Side-chain swaps in an antibody Fv against a Photorhabdus luminescens protein

The target is a protein, or possibly one domain of it, from Photorhabdus luminescens subsp. laumondii TTO1 (genome segment 9/17).

Target sequence: MPTNNSNNKETNMISTNFKIFLNPNQAIEAYKNGNIAIPIRWRSIAIKNNGQAAMRVLNFWASPFGEYEFYNSIDVWPGETKILNAPPNAVYYYRITAVNLDATLTTEAEFNWI

Starting Fv, numbered sequentially along each chain: VH: QVQLVQSGAEVKKPGSSVKVSCKASGGNFVKHAYSWVRQAPGQGLEYLGYIILLFRTINYNEKFKGRVTITADKSTSTAYMELSSLRSEDTAVYYCARLFVPYLVVNEKDNVWGQGTMVTVSS VL: DVVMTQSPLSLPVTLGQPASISCRSSQSVQDSWGNNWLNWFQQRPGQSPRRLIYKASNRDSGVPDRFSGSGSGTDFTLKISRVEAEDVGVYYCMQNLNAPLTFGQGTKLEIK

Structure prediction before any mutation:
Amino acid sequence: MPTNNSNNKETNMISTNFKIFLNPNQAIEAYKNGNIAIPIRWRSIAIKNNGQAAMRVLNFWASPFGEYEFYNSIDVWPGETKILNAPPNAVYYYRITAVNLDATLTTEAEFNWI
Amino acid sequence: QVQLVQSGAEVKKPGSSVKVSCKASGGNFVKHAYSWVRQAPGQGLEYLGYIILLFRTINYNEKFKGRVTITADKSTSTAYMELSSLRSEDTAVYYCARLFVPYLVVNEKDNVWGQGTMVTVSS
Amino acid sequence: DVVMTQSPLSLPVTLGQPASISCRSSQSVQDSWGNNWLNWFQQRPGQSPRRLIYKASNRDSGVPDRFSGSGSGTDFTLKISRVEAEDVGVYYCMQNLNAPLTFGQGTKLEIK
């Protein structure tokens, strides 16, 4: 993908939709972005679970030099689409994490910004 | 400063159960992962499972499936591990620890261990 | 499960000399962002384990700078630049990327 710029232009605010895959019990950092100098107001994101296992999706935010703070989480069952709401205020750093809640089944999901 | 204080040593007969407590002082109890790790005499460390109460997330090592139950009580800031159907090879020191679980907890510097609880299983 | 294999299992060292412990994982412990979720613990005789290194190379607060960690993916090393008497104990690597969390067998460091 030719998106490249560390100067944090509008293209960084409009993140590309993406997919994830989760093995049993697997947790990943599905998305992170941020800038020490400029806070960004993040959009909410829709998660469609196209797999066979329930998953949990969480978001976190941080100030410069601060630790991440938890904001919200949702559980997304197989076949569901749910919205993970972003913090209402601009934040310097933003993280979305996801975990497969099943010990044996894989799952996958699409993440679409809204 | 966070401390994890575990319940005292126990002597158990084969076939019985043991429940070890781990009381946390300081910090926000619900947002941390409380892990259980055991060590048989002269042996290495073995993971049993963890609980994160904020997300109601529990993970168990499949090796102990059906024998280990991990719970927590927010009101007392106490995590519990219960091991059932005890056998002599379950004789070990059982540790609780706040271990960092990537992507589910936020403080990667989180690293606190309890003093350990000796559980002896003998006839 | 990710199998963690340490080498050597027994490490006699002369005071003041360097020591090196290897840990190999059966599958990568590196995430898609490049973080290596590999930890080193020290267990002194009669004590609970203490984390020395997290994310392969970061020293915990209060850990002497003679301890260093390195490696990525599947191969990791803990080095002690000059062994002191207080370093006696058992050292474990542990991966925390994939549940279940798994430890190496341990390396017993002794002063010879």

All structures and binding effects described here come from computation, not experiment.

Trial 1, heavy L104V, is predicted to be deleterious relative to the starting design, which remains the baseline. This CDR-H3 leucine rests against target V99, whereas the valine variant cannot be placed on the target with confidence. Valine is also hydrophobic, but it branches right next to the backbone, at the beta carbon, and that shape may fit poorly here.

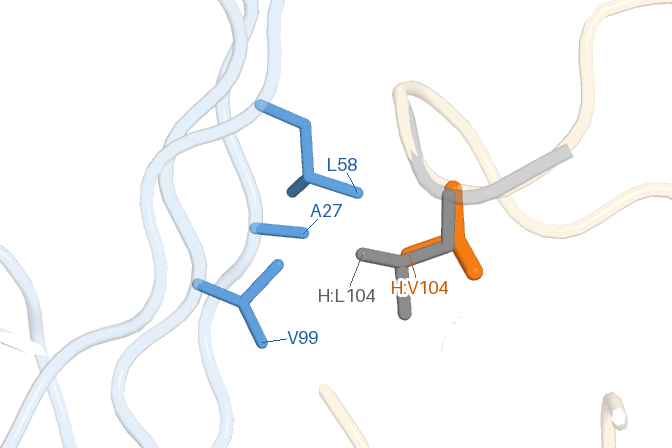
Heavy L104V, with the old side chain in gray, the new one in orange, and target A27, L58 and V99 in blue. The close-ups each come from a single predicted structure, whose polar contacts are dashed; the text follows the consensus of the predictions, so the two can differ.

Trial 2, heavy Y103H, is expected to reduce affinity and is dropped. The tyrosine, also in CDR-H3, lies against target A27, I28, E29 and T97 and makes a backbone hydrogen bond to T97. Histidine yields no reliable binding geometry, perhaps because its smaller, more polar ring covers these strands less well.

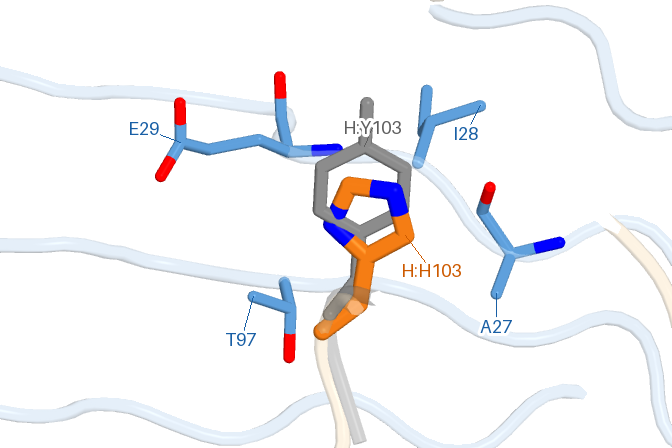
Heavy Y103H beside target A27, I28, E29 and T97.

Trial 3, heavy L54Q/V106G, is predicted to be beneficial, and both swaps enter the baseline. In CDR-H2, glutamine packs against target F70 as leucine did. In CDR-H3, valine's packing with target F60 and Y68 gives way to glycine's faint contact with target E67, Y68 and R95. Glycine may let the loop settle more comfortably, but the swaps arrive together, so neither can take the credit alone.

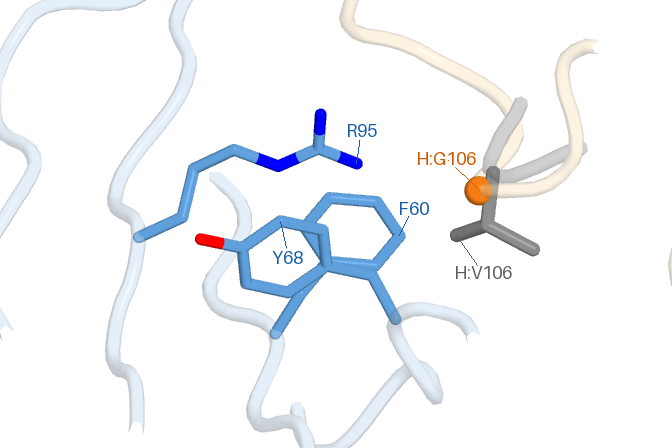
Heavy V106G with target F60, Y68 and R95.

Trial 4, light W33D, is expected to enhance affinity and is carried forward. The CDR-L1 tryptophan hydrogen-bonds to target E29, including its backbone, and leans on target E29, Y31 and K32. Aspartate instead forms a salt bridge with target K32, while sitting close to the like charge of E29. Elsewhere, heavy L104 gains contact with target T97 and heavy Y103 loses contact with target A27. The salt bridge plausibly outweighs both the repulsion and the lost contacts.

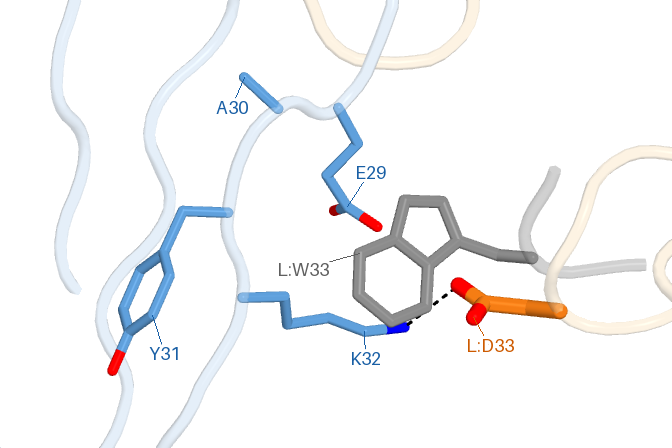
Light W33D alongside target E29, A30, Y31 and K32.

Trial 5, heavy L104F, is predicted to be neutral, so leucine stays. Where leucine packs against target T97, phenylalanine also reaches target A27, L58 and F60 and adds a backbone hydrogen bond to target R95. Heavy Y103 regains target A27 and heavy V105 meets target F60, but heavy F55 loses its backbone hydrogen bond to target R56. The gains and the loss may cancel, since a broader contact surface is not necessarily a more favorable one.

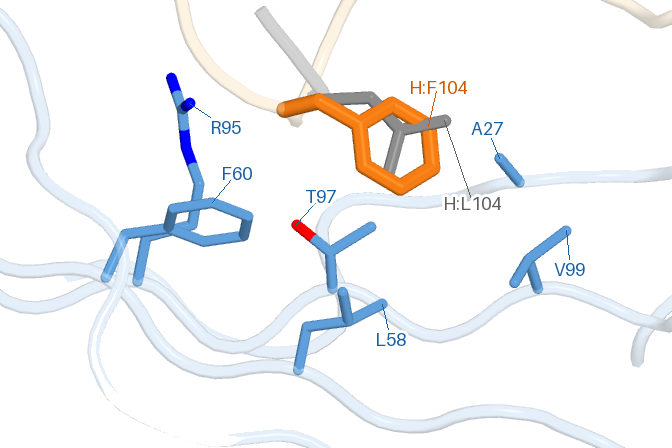
Heavy L104F among target A27, L58, F60, R95, T97 and V99.

Trial 6, heavy Y103V, is computed to be strongly unfavorable and is set aside. In this baseline the tyrosine covers target I28 and E29 and keeps its backbone bond to target T97. The valine variant has no dependable modelled complex, which suggests that a small hydrophobic group cannot stand in for the long, flat ring.

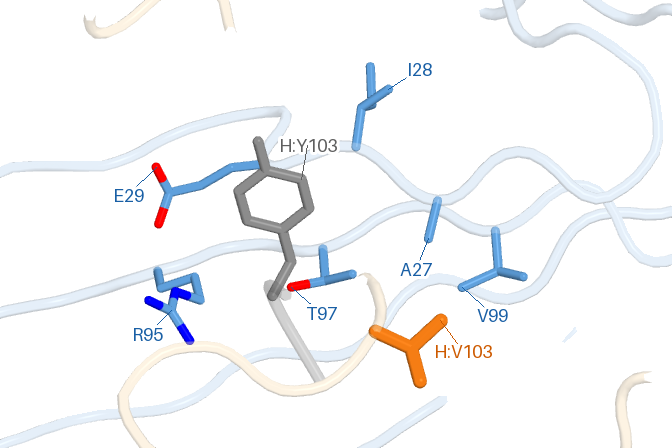
Heavy Y103V laid onto the earlier design's pose, near target A27, I28, E29 and T97.

Trial 7, heavy N59Y, is predicted to bind much more weakly, and asparagine is retained. This CDR-H2 residue only grazes target N25 in the baseline. Tyrosine packs against N25, but heavy F55 loses target F60 and heavy L104 loses target T97. The bulky ring seems to gain its local contact at the expense of packing elsewhere.

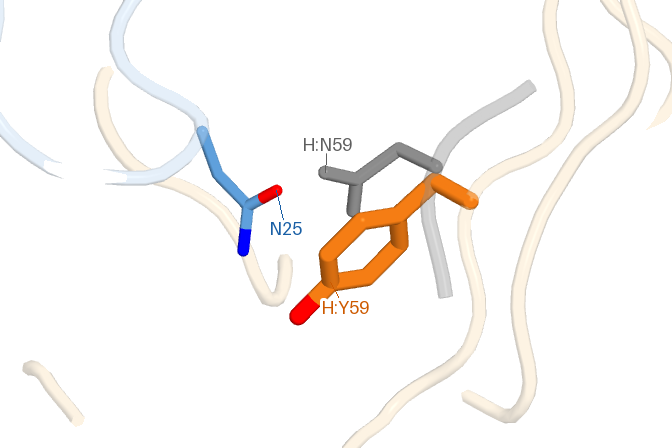
Heavy N59Y next to target N25.

Trial 8, heavy Y103F, is expected to reduce affinity and is not kept. Phenylalanine preserves the packing with target I28 and E29 and the backbone bond to target T97, so the contacts do not explain the result. The only chemical difference is the tyrosine hydroxyl, which appears to contribute in some other way.

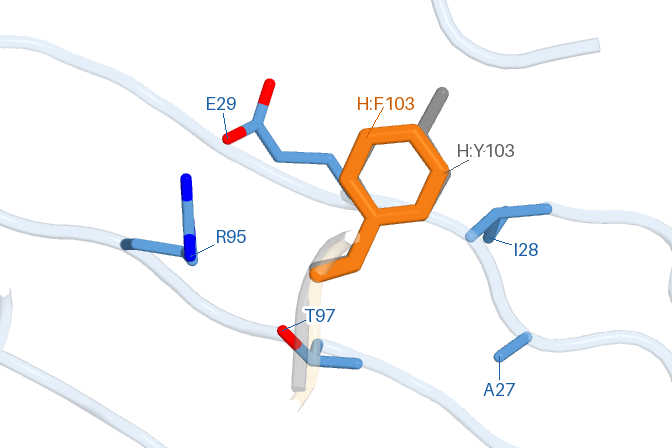
Heavy Y103F with target A27, I28, E29, R95 and T97.

Trial 9, heavy Y103T/light D33N, is predicted to be highly deleterious, and neither swap is adopted. Threonine removes the ring that lies on target I28 and E29, and asparagine removes the charge that pairs with target K32. The variant's position on the target is uncertain, and either change or both could be responsible.

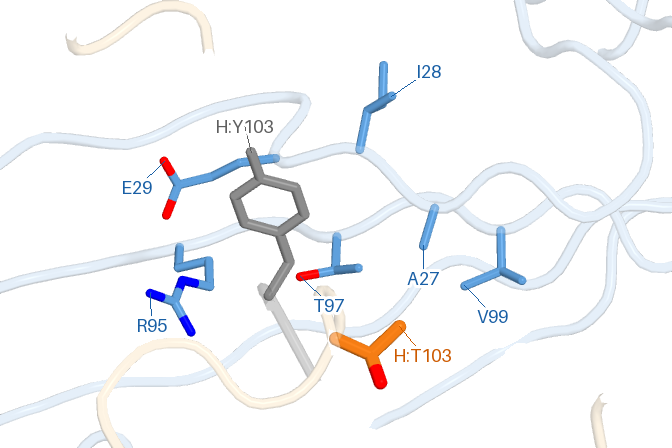
Heavy Y103T superimposed on the earlier design's pose, with target A27, I28, E29 and T97.

Trial 10, heavy L104I, is computed to be very unfavorable, leaving the baseline unchanged. Leucine rests on target T97, while its isomer gives no trustworthy arrangement of the complex. Because the two are the same size, shape is the likely cause: isoleucine is beta-branched, like the valine of trial 1.

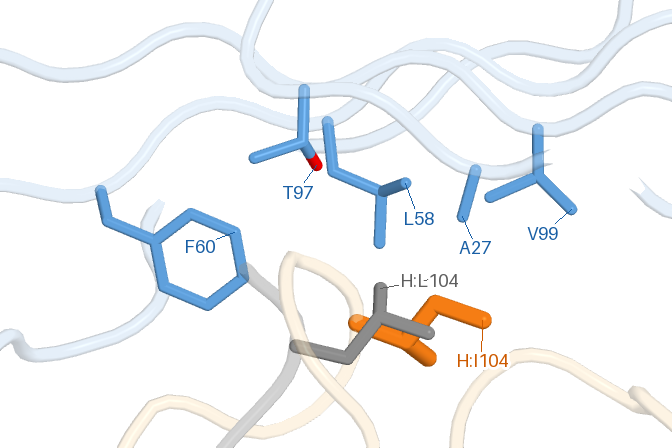
Heavy L104I amid target A27, L58, F60, T97 and V99.

Trial 11, heavy L104W, is expected to reduce affinity sharply and is discarded. The variant cannot be positioned reliably, so what replaces leucine's contact with target T97 is unknown. Since phenylalanine is tolerated, tryptophan's double ring may simply exceed the available room.

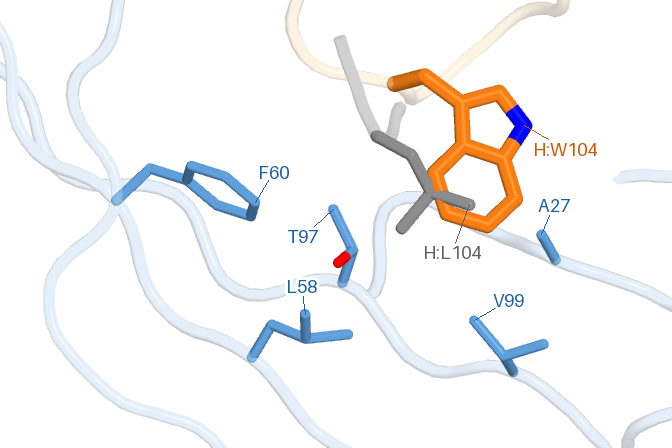
Heavy L104W with target A27, L58, F60, T97 and V99.

Trial 12, heavy G106T, is predicted to bind far more weakly, so glycine stays. Glycine just brushes target E67 and Y68, whereas threonine packs against target F60 and Y68 and hydrogen-bonds to the Y68 backbone. Heavy Y103 gains target A27, but heavy L104 loses target T97. Threonine touches the same patch as the original valine, and a branched side chain here may strain or displace the rest of the loop.

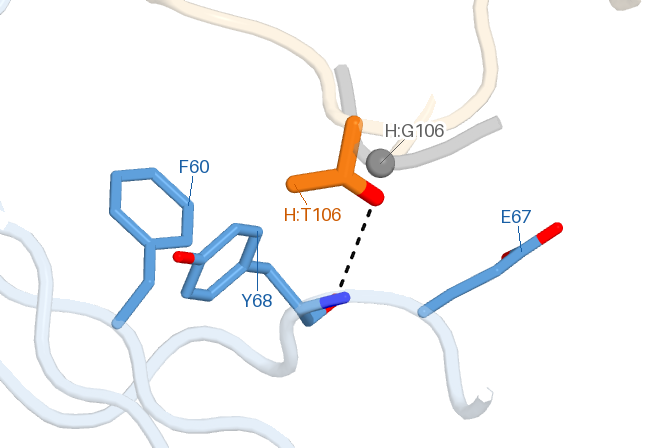
Heavy G106T beside target F60, E67 and Y68.

Trial 13 applies heavy Y103H to the current baseline, where it is predicted to be strongly deleterious and is rejected. Tyrosine lies over target I28 and E29 with a backbone bond to target T97, while histidine once more leaves the binding mode unresolved. The swaps adopted since trial 2 evidently do not relieve the dependence on tyrosine.

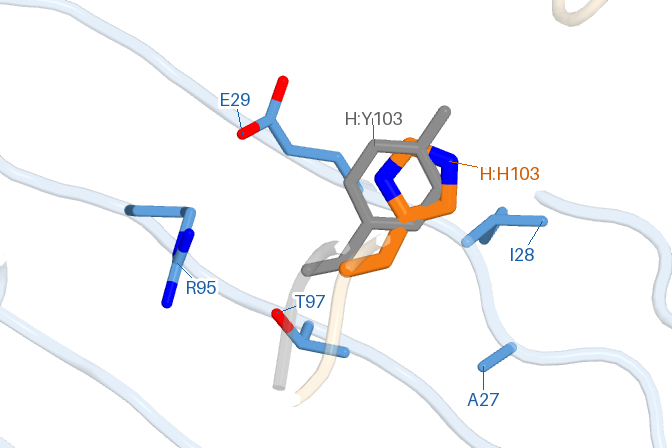
Heavy Y103H near target A27, I28, E29, R95 and T97.

Trial 14, light D33F, is computed to be highly unfavorable, and aspartate remains. Phenylalanine would remove the repulsion with target E29 but also the salt bridge to target K32, and no convincing complex emerges. It offers neither aspartate's charge nor tryptophan's hydrogen-bond donor, so it probably suits this charged patch less than either.

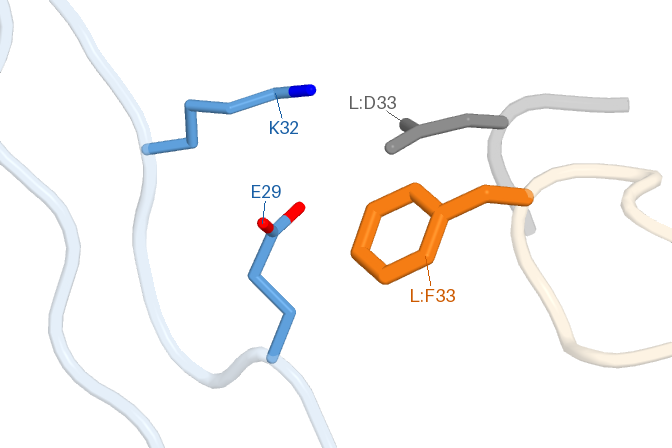
Light D33F with target E29 and K32.

Trial 15, heavy F55L, is predicted to bind much more tightly and becomes the baseline. In CDR-H2, leucine keeps phenylalanine's packing against target L58, F60 and F70, although this position's backbone bond to target R56 disappears. Heavy Y103 also regains target A27. The contacts only partly explain so large a gain, but the smaller, more flexible side chain may nest better in this hydrophobic patch.

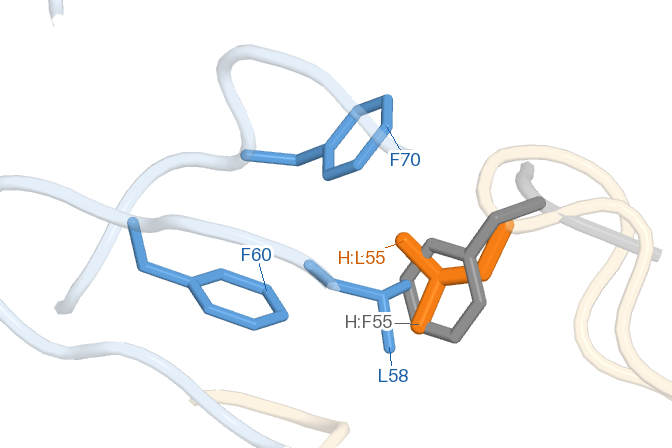
Heavy F55L among target L58, F60 and F70.

Trial 16 makes heavy Y103H on this new baseline; it is expected to reduce affinity greatly and is dropped. Here histidine holds on to target I28 and E29 and the backbone bond to target T97, but lacks tyrosine's packing with A27 and T97. Heavy N59 also loses its hydrogen bond to target N25. This supports the idea that the smaller ring covers too little of the site.

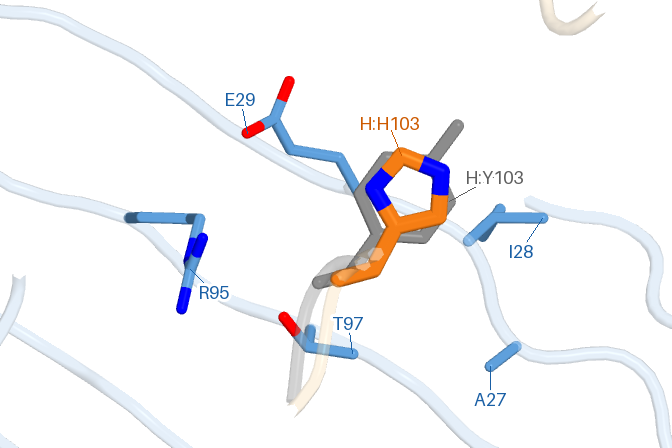
Heavy Y103H alongside target A27, I28, E29, R95 and T97.

Trial 17, heavy Y103Q, is predicted to be severely deleterious, so tyrosine stays. Glutamine retains target A27 and the backbone bond to target T97 but gives up packing with I28, E29 and T97. The antibody shifts on the target, and the bond from heavy N59 to target N25 is lost. The backbone bond apparently cannot hold the same orientation without the ring.

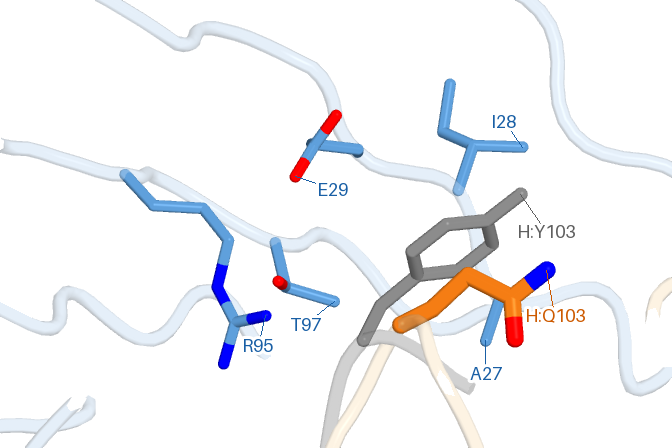
Heavy Y103Q with target A27, I28, E29, R95 and T97.

The best design overall is that of trial 15, carrying heavy L54Q/F55L/V106G and light W33D. It is predicted to bind much more tightly than the starting design, and its interface is modelled with confidence.

Final sequence: VH: QVQLVQSGAEVKKPGSSVKVSCKASGGNFVKHAYSWVRQAPGQGLEYLGYIILQLRTINYNEKFKGRVTITADKSTSTAYMELSSLRSEDTAVYYCARLFVPYLVGNEKDNVWGQGTMVTVSS VL: DVVMTQSPLSLPVTLGQPASISCRSSQSVQDSDGNNWLNWFQQRPGQSPRRLIYKASNRDSGVPDRFSGSGSGTDFTLKISRVEAEDVGVYYCMQNLNAPLTFGQGTKLEIK

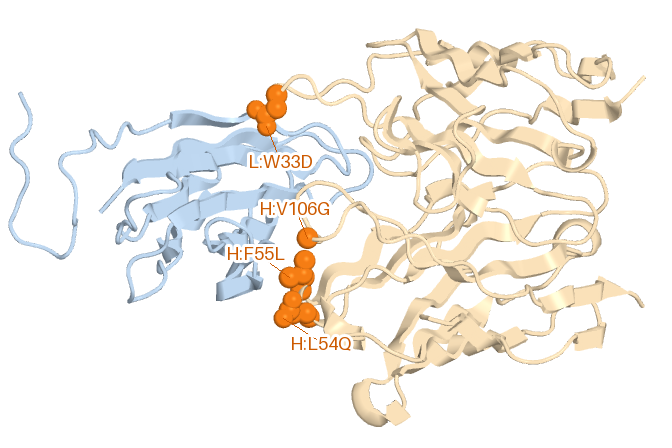
The whole final complex, with the target in pale blue, the binder in pale orange and the side chains that differ from the start as orange spheres.

Against this target, the predictions favor an interface built around heavy Y103, spread over target A27, I28, E29 and T97. Every replacement tried there fares worse, even phenylalanine. Beside it, heavy 104 does best with leucine or phenylalanine, and poorly with valine, isoleucine or tryptophan. Heavy 55 prefers leucine to phenylalanine against target L58, F60 and F70. Heavy 106 prefers glycine to threonine, while heavy Q54 is compatible with target F70 but is never tested alone.

At the polar contacts, the predictions favor aspartate at light 33 to pair with target K32, and asparagine over bulky tyrosine at heavy 59, facing target N25. The final model also includes a salt bridge from heavy K31 to target E69 and hydrogen bonds from heavy R56 and T57 to target R56, none of them probed by a swap. The predictions argue against an aromatic ring at light 33, and against adding bulk at heavy 59 or 106, where new local contacts come with lost packing elsewhere.